# A nanobody against a DUF7668 domain, mutation by mutation

Let us begin with a tryptophan. It sat in a loop of our target, a DUF7668 domain-containing protein from Pseudonocardiaceae, offering a broad aromatic face to a binder. The site also took in a helical surface, some largely hydrophobic strand residues and a few charged side chains. Our binder was a nanobody of 126 residues.

Here is the target, possibly just one domain of the protein: MIPPEAVNAVQGAVALLADGDYTALQNLTQGRRFSADEIATAVREYGHKLVWPPAEALHDPDVPATERMVDGRRHIEVEFRLWTEDEGQSKFTITLILTEVLERVFGVEIATLGPA

And here is the starting nanobody: QVQLVESGGGSVQAGGSLRLSCAASGNTSSIYVLGWFRQAPGKEREGVAALFLDDGKTYYADSVKGRFTVSLDNAKNTVYLQMNSLKPEDTALYYCAAYKYNSRSGRIIPAVLLYWGQGTQVTVSA

A model of the two together, with the target as the first chain:
């Protein structure tokens, strides 16, 4: 389950991806691991049109969310199944690493992006 | 579409005070967090202070609590960082940052964008 304080960060990353705003997503993640071009390529290779998830998907208790402490900072790893126009909830998955840099303020990194 | 410009950095002796300013311009209507980060040479960038515009709550790194205050002037779209009782370990490049909801085609999209300023140098001498 995504912790309530982290929902905005996950929702923001997923919405940018679904809207095809890969430059904004690269800026959000500070270009770590994935460039805008790499993100665009992964989406194109999957070949289905991404859509925004329904609101309840961000609160689904079955979404894997693993917490760790790294150097005194909370890290949350979230595996989120993306939604497509023709599949609904799809096998195309984004894994996000959220780092709590201040209370309720998260840095965002994409760990993996692709079909499960 | 958001520009952030920091000012107010400089050199000061330990125990002194500085006030940093960050003026936000452009499409600012959907900003929901304004904050300050800093990076000392050879260290990772760290969060210093944040102000949430939805509920007005502020958050501080433990190393600055009681010494630093973040505040907002809505009329000027300017966030301030008042830094008191400065120490040499506060020496860093200070960045303003904004998180905003992304807006598209007349609706508010629950997407998060992070914008950074260019940074302003603060140097605290013993």

Every complex you will meet was predicted, and every effect on binding was judged from those models rather than measured. Residues are numbered sequentially along each chain, without an antibody numbering scheme. Both chains have an R104, so keep an ear out for whose it is.

In the starting model, the nanobody's CDR2 met a target loop: F52 lay against the target's R104 and V105, Y59 against its E103 and R104, and D55 formed a salt bridge with that arginine. CDR3 reached the target's tryptophan, W52, and ran along the helical surface from N8 to D19. Each variant was made from the running best and compared with it, and every mutation was in the nanobody.

## F to T at position 52

We start in CDR2, with F to T at position 52. The phenylalanine had rested against the target's R104 and V105. This mutation was predicted to impair binding, and we kept the starting design. The variant could not be placed reliably on the target. A small, polar threonine probably could not replace a ring broad enough to cover both a valine and an arginine side chain.

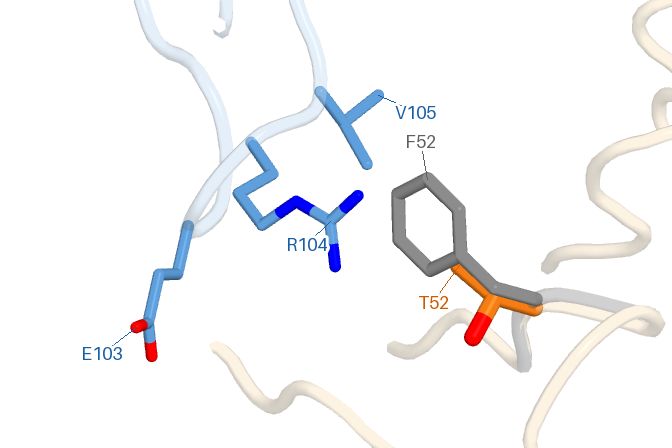
F to T at position 52 beside the target's E103, R104 and V105, with the old side chain in gray, the new one in orange and target residues in blue. Here and below, any dashes link polar atoms that lie close in one sampled model; the text counts only contacts that most of the models share.

## K to A at position 100

Now to CDR3, and K to A at position 100, where the lysine had made no consistent contact with the target. The change was predicted to improve binding, and it entered the running best. The alanine made no consistent contact either, so the contacts do not explain the gain. An indirect effect on the loop's shape or charge is one possibility.

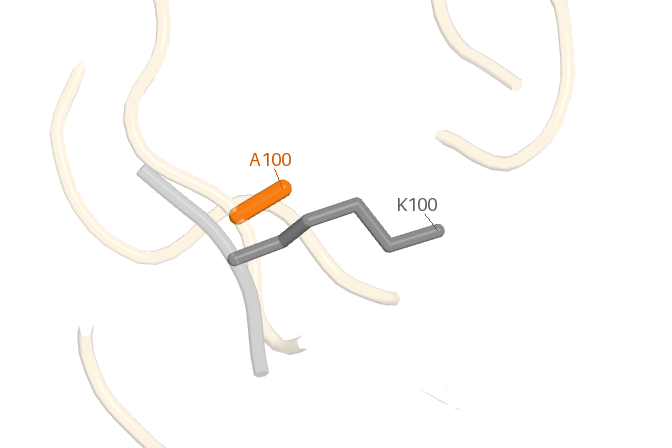
K to A at position 100, with no target residue near enough to be drawn.

## F to M at position 52, N to D at position 102, P to D at position 110

This variant combined F to M at position 52, N to D at position 102 and P to D at position 110. F52 had covered the target's R104 and V105, while in CDR3, N102 had grazed the target's L16 and P110 its Q11 and G12. Together they were predicted to impair binding, and all were dropped. No trustworthy arrangement of the complex emerged. Losing the ring, freeing the proline's backbone or bringing acids near uncharged surface could each have contributed.

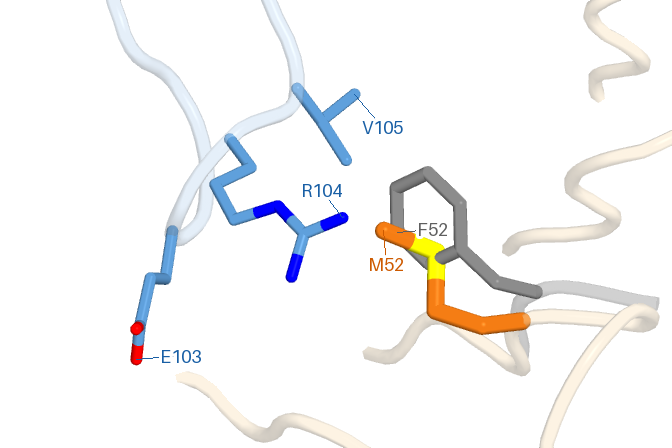
F to M at position 52, with the target's E103, R104 and V105.

## Y to F at position 59

Consider Y to F at position 59, in CDR2. The tyrosine had lain against the target's E103 and R104, hydrogen bonding to the arginine. Predicted binding was essentially unchanged, so Y59 stayed.

Phenylalanine kept the packing but lost the hydrogen bond. Elsewhere, the nanobody's E44 gained a salt bridge with the target's R32, its K57 came near the like-charged target R104, and its V112 moved from the target's G12 to N8. The ring seemed to matter more than the hydroxyl, though those other shifts blurred the comparison.

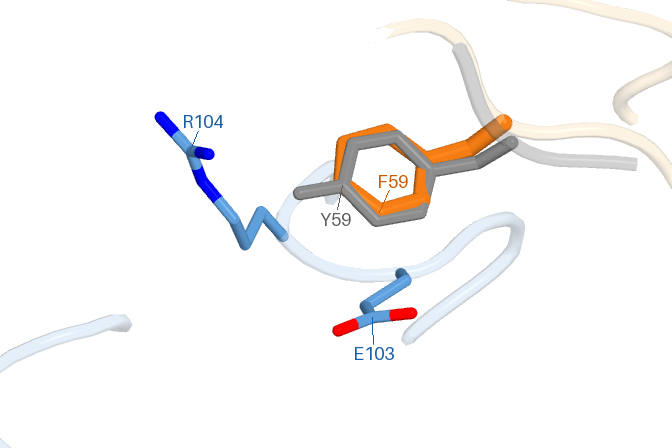
Y to F at position 59, with the target's E103 and R104.

## A to P at position 111

In CDR3 came A to P at position 111, where alanine had only brushed the target's G12. This was predicted to leave binding about where it was, and the mutation was not kept. Proline found no lasting contact. Apparently the loop tolerated a stiffer backbone here, and the light touch had been worth little.

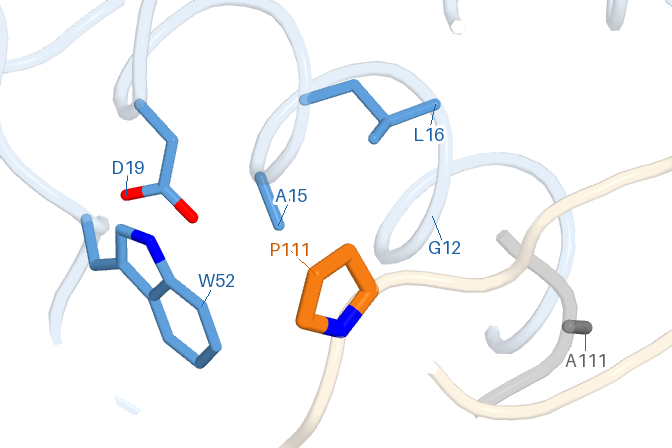
A to P at position 111, with the old binder overlaid on the new pose and the target's G12, A15, L16, D19 and W52 drawn.

## V to L at position 33

Turn to CDR1, with V to L at position 33. Valine had no regular partner on the target. The leucine was predicted to improve binding, and this variant became the running best. L33 now touched the target's V105. One extra carbon of reach plausibly let it join the hydrophobic cluster around that valine.

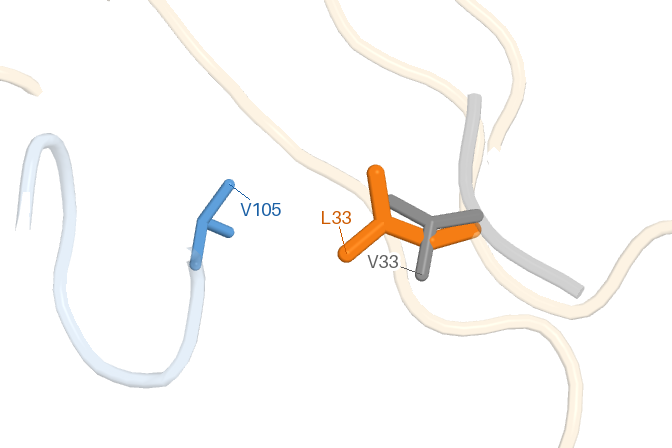
V to L at position 33, with the target's V105.

## L to N at position 114

Near the end of CDR3 we had L to N at position 114. The leucine had leaned on the target's L28. Here the models predicted a severe impairment of binding, and L114 stayed. The variant had no dependable docking position. In the pose as it then stood, the paired leucines may have provided an anchor that a polar amide could not.

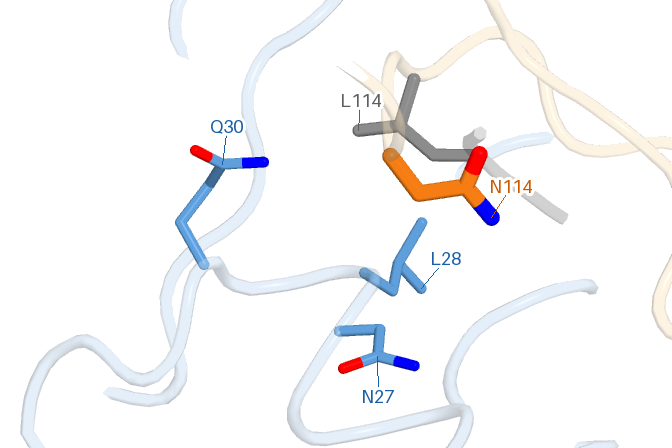
L to N at position 114, with the target's N27, L28 and Q30.

## F to L at position 52, Y to M at position 99, L to Y at position 114

Take F to L at position 52, Y to M at position 99 and L to Y at position 114 together. F52 had touched the target's R104 and V105, and L114 its L28. Y99, in CDR3, had contacted the target's V105 and hydrogen bonded to the backbone of F106. The set was predicted to impair binding greatly and was discarded. Its placement was too uncertain to read contacts from. Altering several packing residues at once may have been too much, but we cannot single one out.

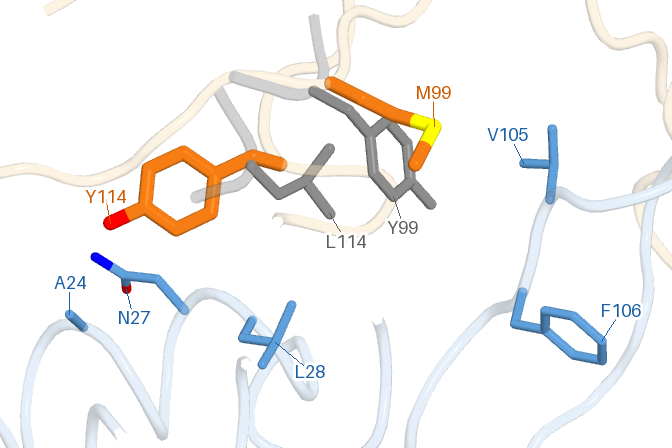
L to Y at position 114 and Y to M at position 99, with the target's A24, N27, L28, V105 and F106.

## L to S at position 33

Back in CDR1, L to S at position 33 replaced the leucine that met the target's V105. Predicted binding was heavily impaired, so the running best kept L33. The complex could not be modelled with confidence. Serine is short and polar, and presumably left a gap beside the valine.

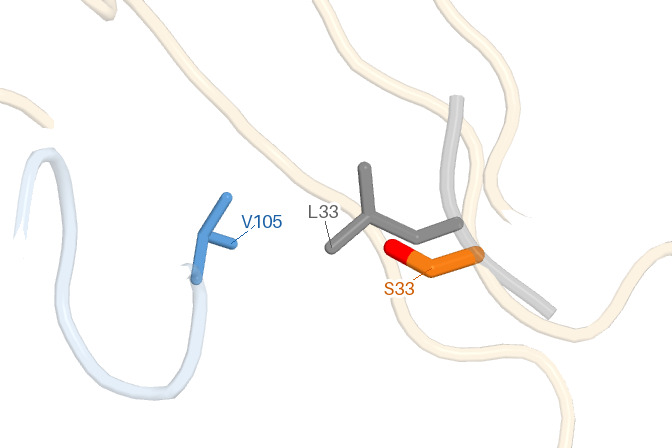
L to S at position 33, with the target's V105.

## Y to E at position 99, I to Y at position 109, L to N at position 114

Within CDR3, this variant brought Y to E at position 99, I to Y at position 109 and L to N at position 114. Y99 had touched the target's V105 and bonded to the F106 backbone. I109 had by now settled against the target's Q11, with a backbone hydrogen bond, and L114 lay on L28. The combination was predicted to improve binding greatly, and all three mutations passed into the running best.

The pose shifted. Y109 spread across the target's A15, L16 and W52, E99 just grazed V105, and N114 had no stable contact. The nanobody's Y32 gained a hydrogen bond to the target's N8, and its R104 met the target's D21 in a salt bridge. Meanwhile, its A111 left the target's L16 and its W116 left Q30.

Notice that asparagine at 114 had been very costly alone. The new pose probably no longer relied on the target's L28, although this variant could not tell us how to divide the credit.

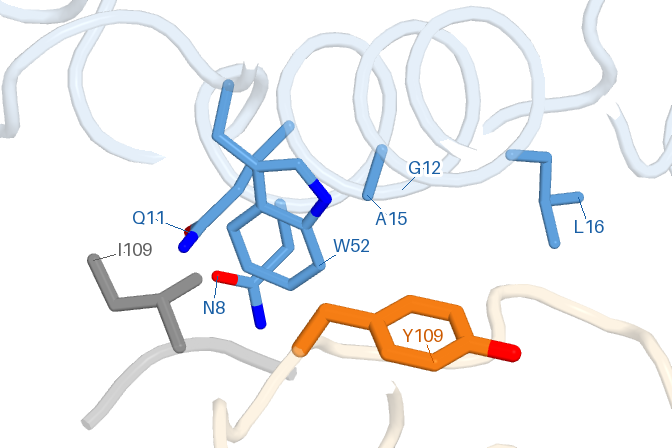
I to Y at position 109, with the target's N8, Q11, G12, A15, L16 and W52.

## L to F at position 33, R to N at position 107, L to R at position 113

Next came L to F at position 33, R to N at position 107 and L to R at position 113. Both leucines had pressed against the target's V105, and R107, in CDR3, against its W52. A large impairment of binding was predicted, and none was retained.

F33 still touched V105 and N107 still touched W52, but R113 exchanged its packing for a hydrogen bond to the target's F106 backbone. The nanobody's F37 lost the target's V101, and its R104 lost D21. Extra bulk and charge around V105 may have unsettled the interface, with the blame impossible to apportion.

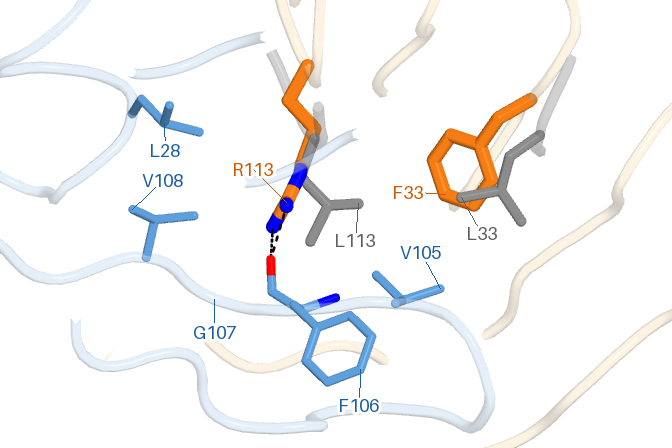
L to R at position 113 and L to F at position 33, with the target's L28, V105, F106, G107 and V108.

## E to R at position 99

What about E to R at position 99? The glutamate had made only glancing contact with the target's V105. Reversing the charge was predicted to impair binding sharply, and E99 remained. The models gave no convincing complex. Arginine may have been too long for this spot, or unwelcome near the target's R104.

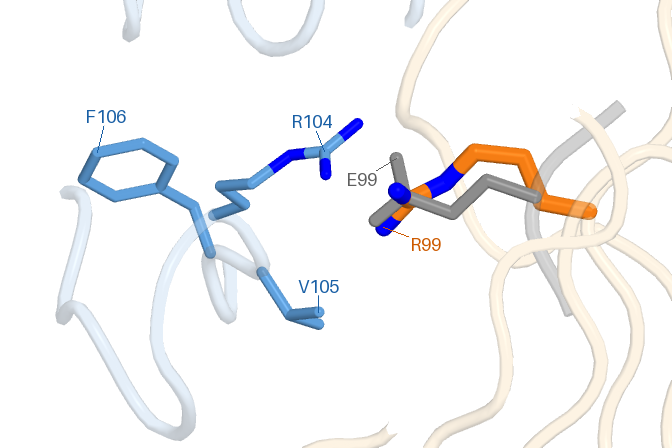
E to R at position 99, with the target's R104, V105 and F106.

## L to K at position 113

With L to K at position 113, the residue replaced was a CDR3 leucine seated on the target's V105. This too was predicted to impair binding severely, so we kept L113. The nanobody's position became uncertain. Burying a charge against a valine is expensive, which could also have contributed when arginine stood here.

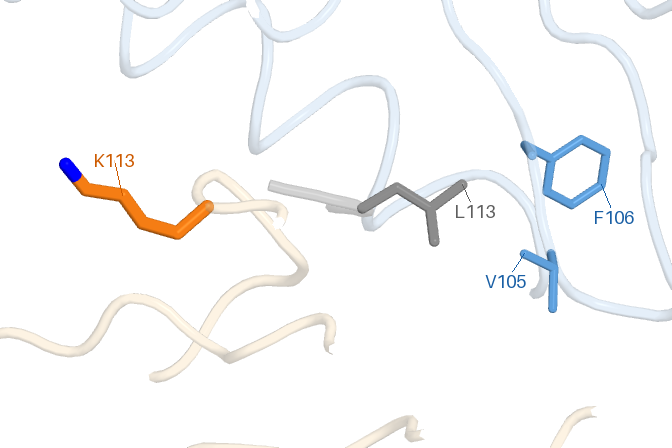
L to K at position 113, with the variant overlaid on the earlier design's pose and the target's V105 and F106 drawn.

## Y to M at position 109

Then we had Y to M at position 109, where tyrosine had spanned the target's A15, L16 and W52. Methionine was predicted to impair binding and was set aside. It reached the same residues, so the contacts alone do not account for the loss. A flat, rigid ring may simply have fitted beside the tryptophan better than a flexible chain.

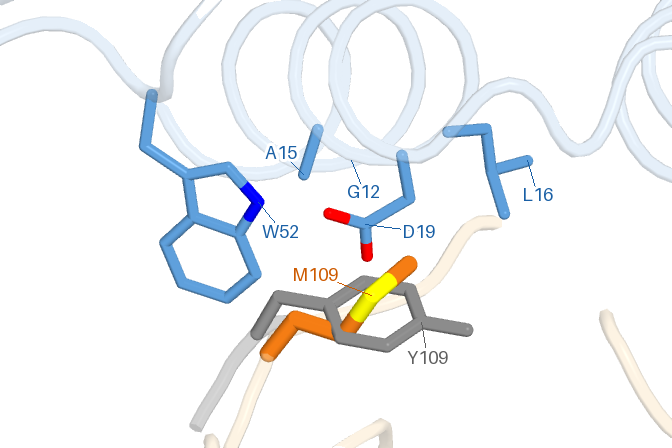
Y to M at position 109, with the target's G12, A15, L16, D19 and W52.

## Y to R at position 59

We return to CDR2 for Y to R at position 59. Tyrosine had contacted the target's E103 and R104 and hydrogen bonded to the latter. The prediction was for impaired binding, leaving the running best as it stood. R59 formed a salt bridge with E103, but no longer packed on the target's R104 and put a positive charge close to it. Since phenylalanine had been tolerated, the lost ring and the repulsion likely outweighed the new ion pair.

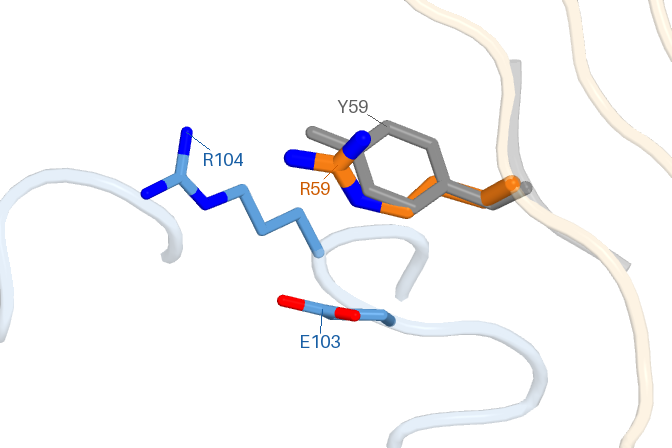
Y to R at position 59, with the target's E103 and R104.

## L to I at position 33

L to I at position 33 swapped the leucine touching the target's V105 for its isomer. Binding was predicted to be strongly impaired, and leucine stayed. Isoleucine failed to hold the contact, just as valine had. Both branch right beside the backbone, so shape seemed to count here as well as hydrophobicity.

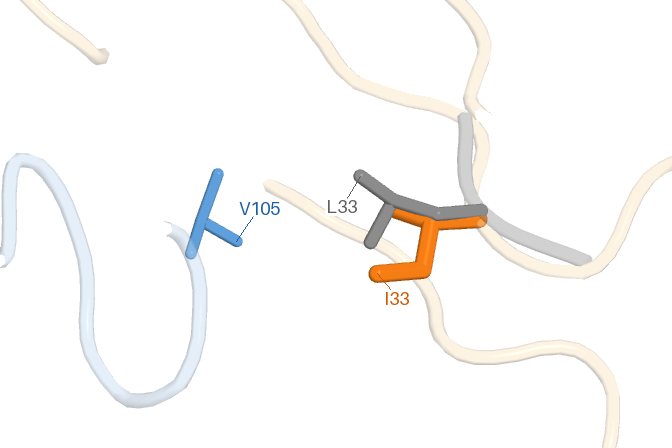
L to I at position 33, with the target's V105.

## E to Y at position 99

E to Y at position 99 put the original residue in place of the glutamate that skimmed the target's V105. The reversion was predicted to impair binding greatly, and it was not adopted.

Y99 regained its hydrogen bond to the target's F106 backbone, and the nanobody's V112 picked up L28. But Y32 and V112 both lost the target's N8, and Y109 lost L16. This variant isolated glutamate as important in this background. Its value was probably indirect: a bulkier residue, tyrosine or arginine, may have prevented the shifted pose from seating properly.

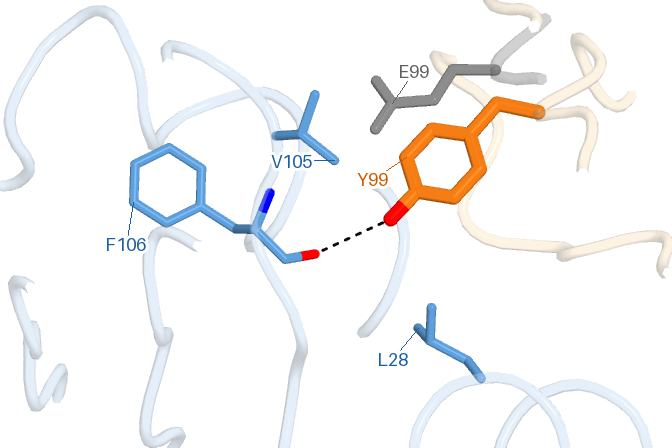
E to Y at position 99, with the target's L28, V105 and F106.

## The resulting design

The best design overall carried V to L at position 33, Y to E at position 99, K to A at position 100, I to Y at position 109 and L to N at position 114. It was predicted to bind far better than the start, though its modelled interface was only moderately confident.

Here is its sequence: QVQLVESGGGSVQAGGSLRLSCAASGNTSSIYLLGWFRQAPGKEREGVAALFLDDGKTYYADSVKGRFTVSLDNAKNTVYLQMNSLKPEDTALYYCAAEAYNSRSGRIYPAVLNYWGQGTQVTVSA

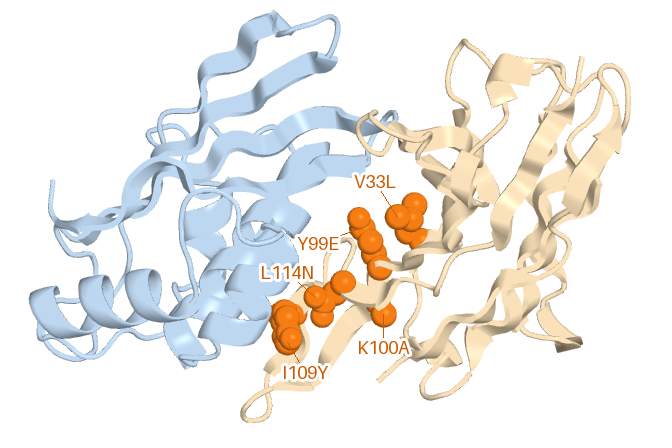
The whole final complex, with the target in pale blue, the nanobody in pale orange and side chains that differ from the start as orange spheres.

## What this target wants from a binder

So what did the predictions favor? Around the target's V105, they favored well-fitted hydrophobic side chains: leucine at nanobody positions 33 and 113 and phenylalanine at 52, with framework F37 on the target's V101. Beside the target's R104, they favored an aromatic ring at 59, while the nanobody's D54 and D55 supplied salt bridges.

Across the target's A15, L16 and W52, they preferred tyrosine at 109 to methionine, with the nanobody's R107 also lying on the tryptophan. The nanobody's Y32, P110 and V112 met the helix around the target's N8, and its R104 paired with D21, though none of these was tested alone. Away from close contact, the models favored glutamate at 99 and alanine at 100.

The predictions argued against positive charge at 59, 99 or 113, against short or beta-branched residues at 33, and against giving up the ring at 52. Asparagine at 114 was acceptable only alongside the mutations at 99 and 109. And they gave no reason to chase a single hydrogen bond or salt bridge at the expense of the packing around it.